Designing an antibody Fv against a DUF6922 protein

The target is a DUF6922 domain-containing protein from Candidatus Woesebacteria: MSNKQFPSGLQAVLWSKNLNDLDTDKDKNYIINQVLAFGFLEHLQWLFKTYPKEVVKKTFLNNPIRTYSVKSLDFIKLILFGKKQVDLDEKKYVQHSL

The starting Fv, numbered sequentially along each chain, is: VH: QVQLVQSGAEVKKPGASVKVSCKASGFTIIFNYIHWVRQAPGQRLEWMGWIDIIRDDTIYDAKFQGRVTITRDTSASTAYMELSSLRSEDTAVYYCARSYSLDRGFDVWGQGTLVTVSS VL: DIVMTQSPDSLAVSLGERATINCKSSQSLFSDDLGKDGLAWYQQKPGQPPKLLIYWASSRESGVPDRFSGSGSGTDFTLTISSLQAEDVAVYYCKQDGIYSTFGGGTKVEIK

Backbone model:
Amino acid sequence: MSNKQFPSGLQAVLWSKNLNDLDTDKDKNYIINQVLAFGFLEHLQWLFKTYPKEVVKKTFLNNPIRTYSVKSLDFIKLILFGKKQVDLDEKKYVQHSL
Amino acid sequence: QVQLVQSGAEVKKPGASVKVSCKASGFTIIFNYIHWVRQAPGQRLEWMGWIDIIRDDTIYDAKFQGRVTITRDTSASTAYMELSSLRSEDTAVYYCARSYSLDRGFDVWGQGTLVTVSS
Amino acid sequence: DIVMTQSPDSLAVSLGERATINCKSSQSLFSDDLGKDGLAWYQQKPGQPPKLLIYWASSRESGVPDRFSGSGSGTDFTLTISSLQAEDVAVYYCKQDGIYSTFGGGTKVEIK
């Protein structure tokens, strides 16, 4: 049986998929982007324990989902790269109203 | 104040082991890699290996494979490096250093720990 | 194993003049995922730990003076000190960054 020990509140972060059906390999892009964009500290800790940091970074760079706020994107740049000034096409990451 | 603080200098005989500690303060260590680097007197810097703190995964340079063990205690925000079967040529200053990712460089360094191996 | 070769081994430069240090890797350091080269430069003064100057070949670390710049890509990299100051007397190291890390042999910079 797979590891089913998820941090509290992960279902609210991964709202498009039932945790009982979650596959950390198949759903990797969804899981990484959603947890980076909306996760609290315990969700981020779970994420970096579940995936090597280099895998999280590669997915973030190459397979973005447009689900981030400007603030969450800036925070994640700090976590992954140690600075906010990272040359990204932010249109691929940030949701825009209007 | 972000820093890495290492344990004090050690004097060892050939064949012994040494364990150096590296305590993080001013930041959470769990999202980082901790690297170990040594420098013999008058010599170049020599990378020994790293640990991914939260995953407890390690990689060692081939030169040290089998003699070096890098560990951590996440609750103490501390990494450790143990070098066994010490020889006189292991006399060096041993540094720990932090990186955010494996391609980002080492932005915070410990003060260094002198390990002297003499008979 | 990636080999890092620095040149020259030592360099004497007059105060206020340009110092140029070269670093060559045996393999390309370019990361397609990042769009950057995994190459860093460090300054080390006697009795001190190394200090990060440049990462990603050309990105200056916070607090590093503008006179330090990195350039190059792939296998050939350069650290330039545009106007050497007295406090810049040190040994400079390049390092390739990856699953494994390798330091260059160092370049000692002195006042002429």
């Amino acid at each position: 049986m797979s590891n089913k020990q998820f941090p509290s509140g992960l279902q609210a972060v991964l709202w498009s998929k039932n945790l009982n059906d979650l596959d950390t390999d198949k759903d990797k892009n969804y899981i990484i982007n959603q947890v980076l964009a909306f996760g609290f500290l315990e969700h981020l800790q779970w994420l970096f324990k579940t995936y090597p940091k280099e895998v999280v970074k590669k997915t973030f760079l190459n397979n973005p989902i447009r689900t981030y706020s400007v603030k969450s994107l800036d925070f994640i740049k700090l976590i992954l790269f140690g600075k906010k000034q990272v040359d990204l096409d932010e249109k691929k990451y940030v949701q825009h109203s209007l | 104040q972000v820093q890495l603080v290492q344990s004090g200098a050690e004097v060892k005989k050939p064949g012994a082991s040494v364990k150096v500690s590296c305590k993080a303060s001013g930041f959470t260590i769990i999202f980082n890699y901790i690297h170990w680097v040594r420098q013999a007197p008058g010599q170049r810097l020599e990378w020994m290996g790293w640990i991914d703190i939260i995953r407890d995964d390690t990689i060692y340079d081939a030169k040290f494979q089998g003699r070096v063990t890098i560990t951590r205690d996440t609750s103490a925000s501390t990494a450790y490096m143990e070098l066994s079967s010490l020889r006189s040529e292991d006399t060096a200053v041993y540094y720990c250093a932090r990186s955010y990712s494996l391609d980002r460089g080492f932005d915070v360094w410990g003060q260094g720990t002198l390990v002297t191996v003499s008979s | 194993d990636i080999v890092m070769t620095q040149s020259p081994d030592s360099l004497a430069v007059s105060l206020g003049e340009r110092a140029t240090i070269n670093c060559k890797s045996s393999q390309s350091l370019f990361s397609d995922d990042l769009g950057k080269d995994g190459l860093a430069w460090y300054q080390q003064k006697p009795g001190q730990p190394p200090k990060l100057l440049i990462y990603w070949a050309s990105s200056r670390e916070s607090g590093v003076p503008d006179r330090f710049s990195g350039s190059g890509s792939g296998t050939d990299f350069t650290l330039t000190i545009s106007s050497l100051q007295a406090e810049d007397v040190a040994v400079y190291y390049c390092k390739q960054d990856g699953i494994y890390s390798t330091f260059g042999g160092g370049t000692k910079v002195e006042i002429k």

All structures and binding effects here are computed predictions rather than measurements.

The first variant makes two heavy-chain changes, I30L in CDR-H1 and F106L in CDR-H3. Ile30 rests against the target's Gln45, while Phe106 has no lasting contact with the target. This variant's predicted binding outperforms the starting design, so it becomes the reference, the design that later changes build on and are compared with. Leu30 still meets Gln45, and Leu106 stays out of the interface. Heavy Tyr33 gains packing against target Glu54, and heavy Arg104 against target Phe81. The loops may settle a little differently, but neither change can be credited alone.

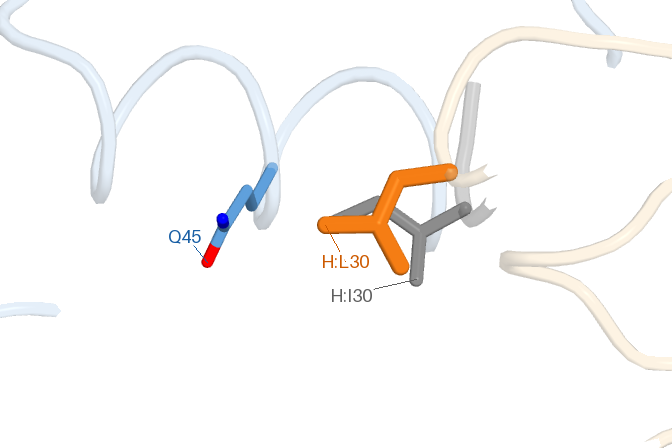
Heavy I30L beside target Gln45, with the old side chain in gray, the new one in orange and target residues in blue. The close-ups each come from a single predicted structure, whose polar contacts are dashed; only those that persist from model to model count as bonds in the text.

Next come light K36H and W56D. Lys36 in CDR-L1 makes no regular contact, and Trp56 in CDR-L2 lies against target Phe81. What the pair does, basically, is reduce predicted binding sharply. The model cannot place the antibody reliably, so there are no new contacts to read. Swapping a broad aromatic ring for a small carboxylate next to a phenylalanine is the likelier problem, though K36H could contribute.

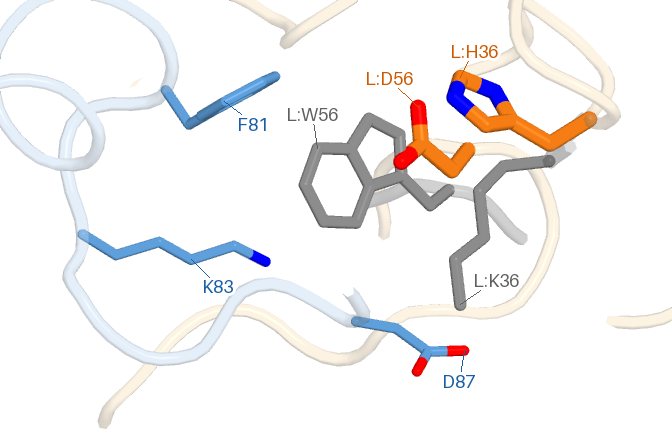
Light W56D and K36H, with target Phe81, Lys83 and Asp87.

Heavy D56G alters a CDR-H2 residue that does not engage the target. Within the binder, this change increases predicted affinity, and it joins the reference. Gly56 makes no contact either, so the contacts don't explain the gain. Glycine tolerates backbone angles that other residues find awkward, which might suit this turn.

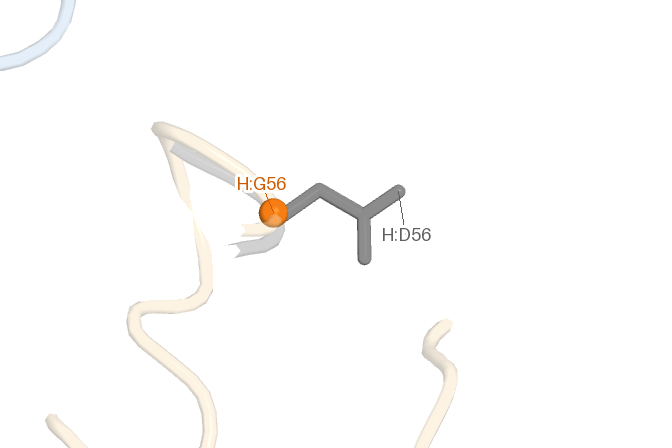
Heavy D56G, with no target residue near enough to be drawn.

Heavy F31N is combined with light W56K. Phe31 in CDR-H1 nestles among target Leu41, Leu44, Gln45, Phe48 and Ile79, and its backbone hydrogen-bonds to Lys53. Light Trp56 touches target Phe81. For this variant, the predicted strength of binding shrinks drastically, and no dependable binding mode emerges. Asparagine is probably too small and polar for that greasy pocket, and lysine cannot reproduce tryptophan's flat face. Either loss could be responsible.

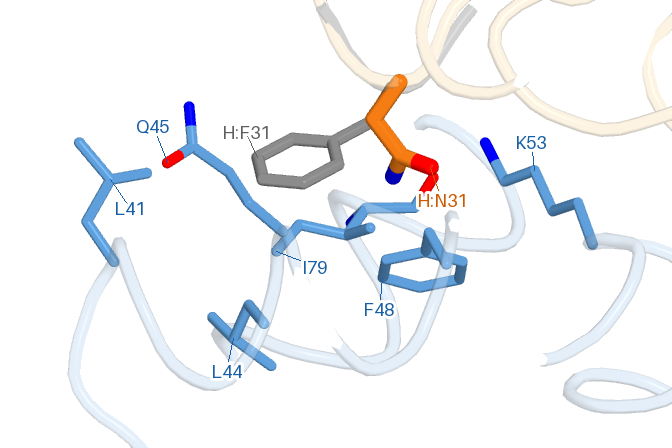
Heavy F31N laid onto the earlier design's pose, with target Leu41, Leu44, Gln45, Phe48, Lys53 and Ile79.

Heavy Y33I replaces a CDR-H1 tyrosine that leans on target Lys53 and Glu54 and hydrogen-bonds to the latter. Per the model, Y33I lowers affinity by a wide margin. Ile33 loses its hold on both residues. Heavy Phe31 also lets go of target Gln45, and heavy Arg55 stops packing against Lys49. Tyrosine seems to fit because its ring covers the hydrocarbon parts of charged side chains while its hydroxyl can bond to a carboxylate. Isoleucine has neither the reach nor the hydroxyl.

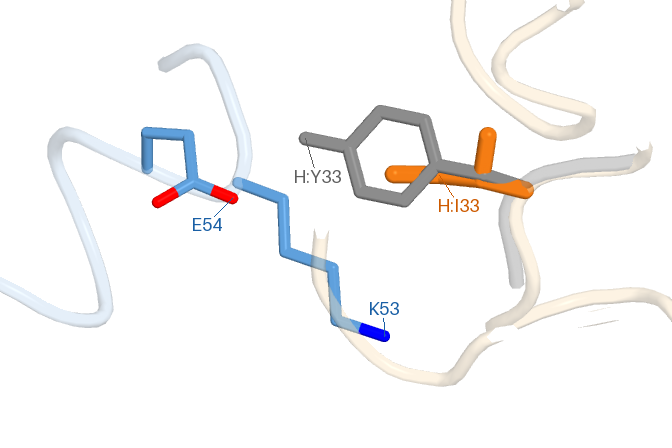
Heavy Y33I with target Lys53 and Glu54.

Another variant pairs heavy F31Y with heavy S101T. Phe31 fills the hydrophobic pocket, and Ser101 in CDR-H3 sits against target Lys57. Its computed binding badly underperforms the reference, and the position of the antibody becomes uncertain. Both changes look conservative, but a hydroxyl is costly to bury without a partner, and threonine's extra methyl could crowd the loop. The two effects cannot be separated here.

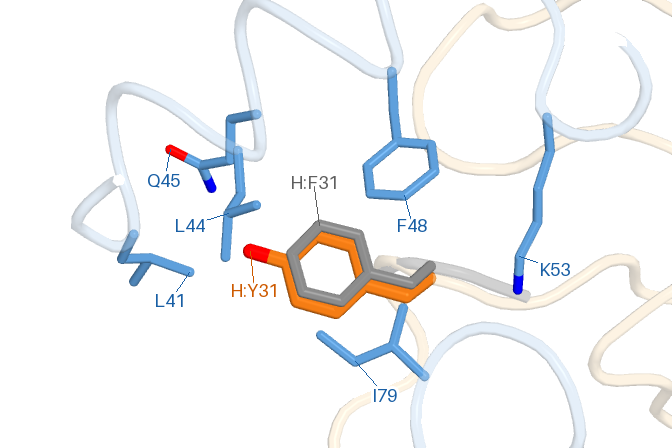
Heavy F31Y laid onto the earlier design's pose, among target Leu41, Leu44, Gln45, Phe48, Lys53 and Ile79.

Heavy Y33E and L102I both concern target Glu54. Tyr33 touches it and Lys53, while Leu102 in CDR-H3 lies against Glu54 and hydrogen-bonds to it through the backbone. What these changes do is cut predicted binding severely. Glu33 only grazes Lys53, and Ile102 only grazes Glu54. Heavy Leu30 and Tyr100 pick up target Leu41 and Ile79, respectively, but heavy Phe31 loses Gln45, and heavy Arg55 loses packing with Lys49 and Tyr51. As with Y33I, losing the tyrosine is the likely problem, perhaps compounded by putting a negative charge near Glu54 and by the altered branching at 102.

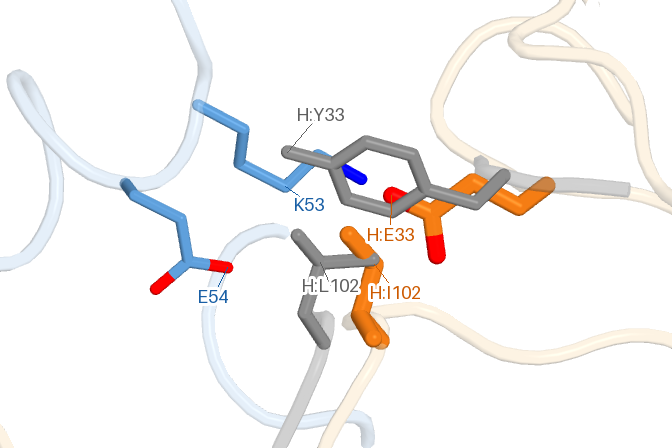
Heavy Y33E and L102I with target Lys53 and Glu54.

Heavy Y100L and R104V are both in CDR-H3. Tyr100 covers target Phe81 and Gly82 and makes a backbone hydrogen bond to Lys53, while Arg104 hydrogen-bonds to the backbone of Phe81. Together, the changes decrease predicted affinity. Leu100 keeps the Lys53 bond and Gly82 but loses Phe81, which Val104 merely brushes. Heavy Ser101 gains a hydrogen bond to target Lys57, and light Glu61 a salt bridge to Lys83, while heavy Tyr33 loses its Glu54 packing and light Tyr55 its bond to Lys83. Thinner coverage of Phe81 is a plausible cause of the drop.

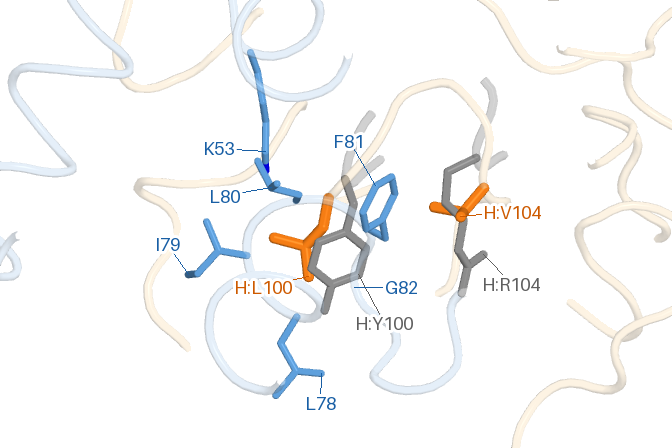
Heavy Y100L and R104V with target Lys53 and the stretch from Leu78 to Gly82.

Heavy L30P and Y33S change two CDR-H1 residues, the leucine touching target Gln45 and the tyrosine touching Lys53 and Glu54. For this variant, the modelled strength of binding falls steeply, with no trustworthy placement on the target. Serine is much too short to do tyrosine's job, which fits the other replacements at 33. Proline may also distort the backbone right beside Phe31.

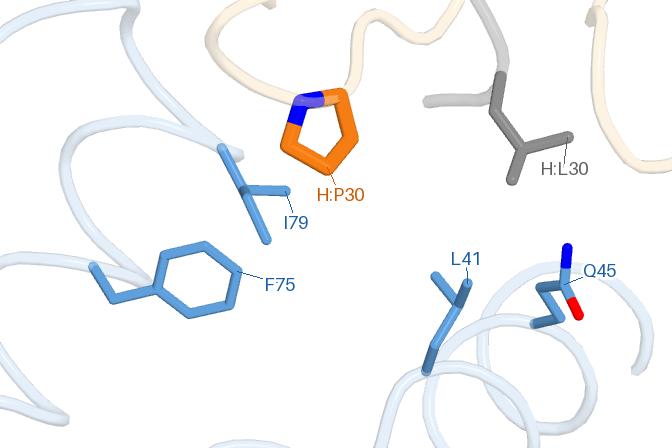
Heavy L30P laid onto the earlier design's pose, with target Leu41, Gln45, Phe75 and Ile79.

Heavy S99A and R104T return to CDR-H3. Ser99 has no persistent target contact, and Arg104 bonds to the backbone of target Phe81. Per the model, the pair boosts affinity, and both changes enter the reference. Ala99 makes no contact, while Thr104 rests against Phe81. Heavy Ser101 gains a hydrogen bond to the backbone of target Leu80, light Leu34 reaches Leu61, and light Trp56 reaches Val86. Heavy Asp103 no longer sits close to the like-charged Glu54, although light Tyr55 loses its bond to Lys83. A shorter, neutral residue at 104 may let the antibody settle closer on this lysine-rich surface. Valine is short and neutral too, so the earlier drop may have come from Y100L, or the gain here may depend on threonine's hydroxyl or on Ala99.

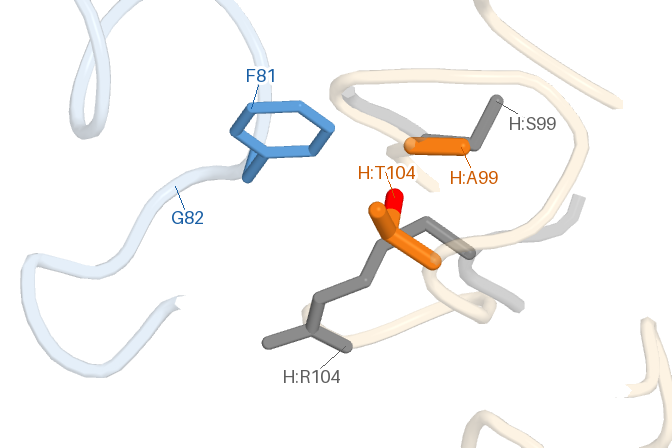
Heavy R104T and S99A with target Phe81 and Gly82.

Heavy N32D in CDR-H1 comes with light F30Y in CDR-L1. Neither original residue holds a contact with the target. This variant's predicted binding outperforms the reference, and both changes are carried forward. Asp32 forms a salt bridge with target Lys53, while Tyr30 remains off the interface. Aspartate is nearly the same shape as asparagine, so it can add a complementary charge with little disturbance. That is the likelier source of the gain, though it is not tested alone.

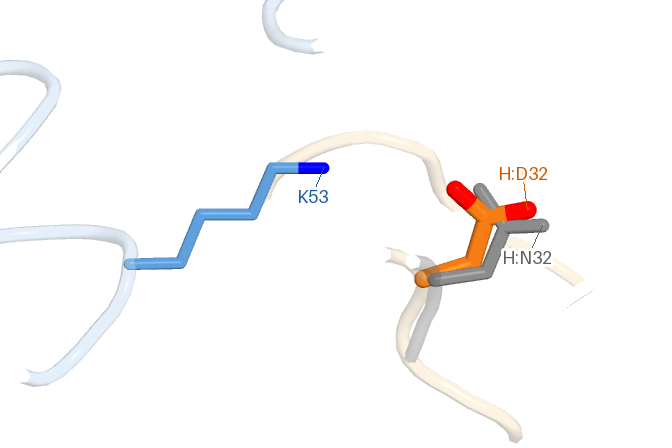
Heavy N32D with target Lys53.

Heavy F31Y appears again, now with heavy D103N. Phe31 occupies its pocket, and Asp103 in CDR-H3 forms a salt bridge with target Lys57. The basic effect is a major reduction in predicted binding, and the model settles on no convincing complex. Asparagine cannot make that salt bridge, which may matter. Still, F31Y has now fared poorly with two different partners, suggesting that the pocket does not welcome a hydroxyl.

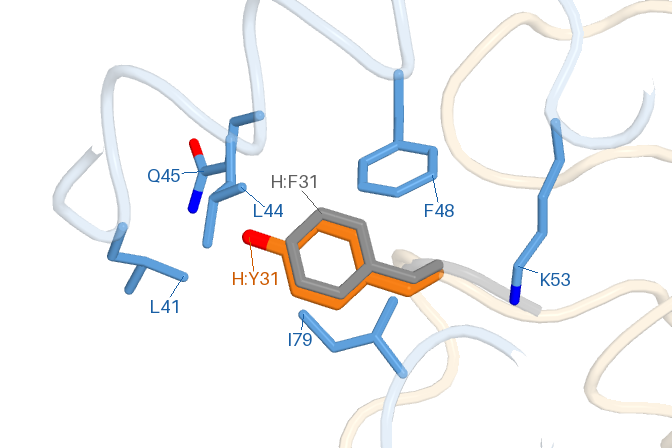
Heavy F31Y laid onto the earlier design's pose, with target Leu41, Leu44, Gln45, Phe48, Lys53 and Ile79.

Heavy G56D restores the original aspartate, alongside light E61A in CDR-L2. Gly56 is away from the target, while Glu61 by now forms a salt bridge with target Lys84. These changes decrease the binder's computed affinity. Neither new residue makes contact. Target Lys84 also loses its salt bridge with heavy Asp107 and its packing with heavy Thr104, and heavy Arg55 slips off Phe48. Light Tyr55 regains Lys83. Dismantling the contacts around Lys84 probably hurts, but so may undoing D56G, which helped by itself.

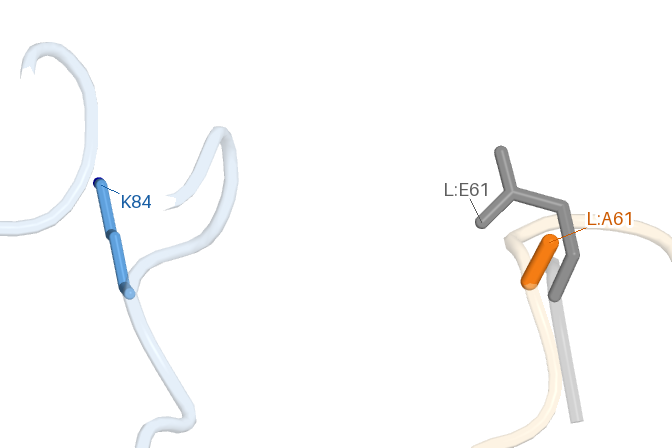
Light E61A with target Lys84.

Heavy D52P and R55V both lie in CDR-H2. Asp52 just skims target Lys53. Arg55 stretches along Phe48, Lys49, Tyr51 and Pro52, hydrogen-bonding to the backbone of Lys49 and Thr50. For this variant, the expected strength of binding shrinks. Pro52 in the heavy chain makes no contact, and Val55 only faintly reaches Phe48 and Lys49. Arginine likely suits this helix end because it is long and can donate hydrogen bonds to exposed carbonyls, which valine's side chain cannot. The proline may also reshape the loop.

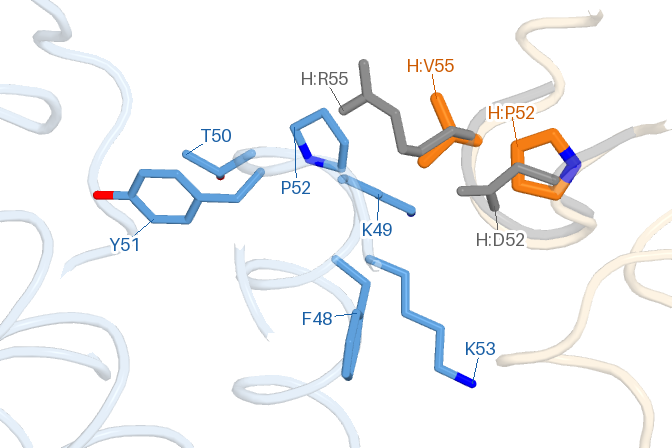
Heavy R55V and D52P with target residues Phe48 through Lys53.

Heavy Y100R replaces the tyrosine that covers target Phe81 and Gly82 and bonds to Lys53 through its backbone. Per the model, Y100R lowers affinity dramatically. Arg100 keeps those contacts and adds Ile79 and a hydrogen bond to the backbone of Leu78, but it brings a positive charge close to Lys53. The salt bridge from heavy Asp32 to Lys53 disappears, heavy Tyr33 loses its Glu54 packing, and heavy Asp103 again comes near Glu54. Disrupted charge pairing appears to outweigh the added contacts. Leucine's milder drop also fits a preference for a neutral aromatic here.

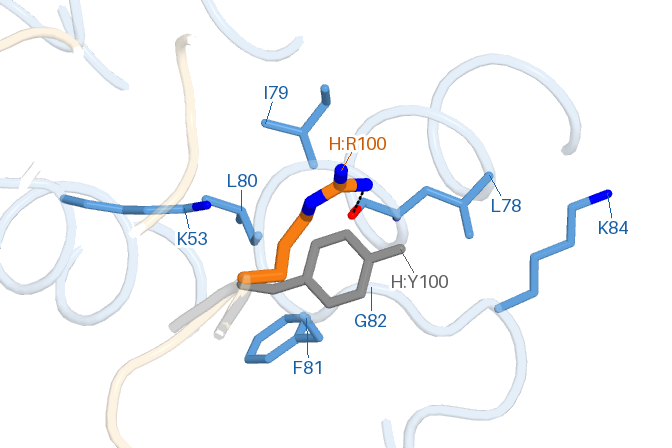
Heavy Y100R with target Lys53, Leu78 through Gly82, and Lys84.

The best design overall carries heavy I30L, N32D, D56G, S99A, R104T and F106L, plus light F30Y. It is predicted to bind far better than the start, with a confidently modelled interface.

Its sequence is: VH: QVQLVQSGAEVKKPGASVKVSCKASGFTILFDYIHWVRQAPGQRLEWMGWIDIIRGDTIYDAKFQGRVTITRDTSASTAYMELSSLRSEDTAVYYCARAYSLDTGLDVWGQGTLVTVSS VL: DIVMTQSPDSLAVSLGERATINCKSSQSLYSDDLGKDGLAWYQQKPGQPPKLLIYWASSRESGVPDRFSGSGSGTDFTLTISSLQAEDVAVYYCKQDGIYSTFGGGTKVEIK

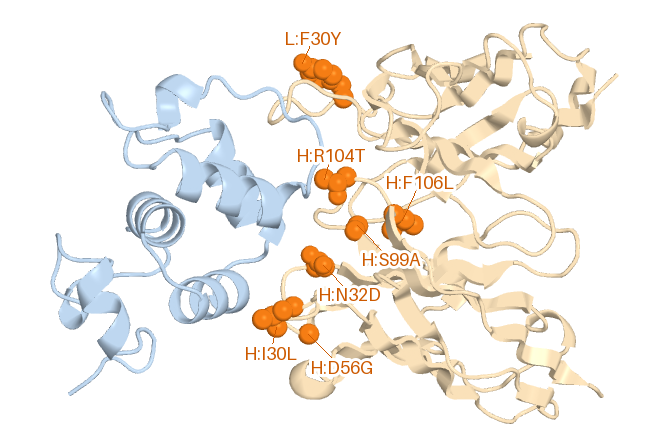
The whole final complex, with the target in pale blue, the binder in pale orange and the side chains that differ from the start as orange spheres.

For this target, the predictions favor aromatic anchors. Heavy Phe31 fills the pocket lined by Leu41, Leu44, Phe48 and Ile79, heavy Tyr33 covers Lys53 and Glu54, and heavy Tyr100 and light Trp56 cover Phe81. The evidence is most direct for Tyr33 and Tyr100, since the others are only changed in pairs.

Around those anchors, the predictions favor acids facing the target's lysines: heavy Asp32 for Lys53, heavy Asp103 for Lys57, and heavy Asp107 and light Glu61 for Lys84. They also favor a long hydrogen-bond donor at heavy 55, glycine at heavy 56 and, alongside Ala99, threonine at heavy 104. They argue against polar groups in the Phe31 pocket, shorter side chains at heavy 33, charged replacements for light Trp56, and a positive charge at heavy 100 beside Lys53.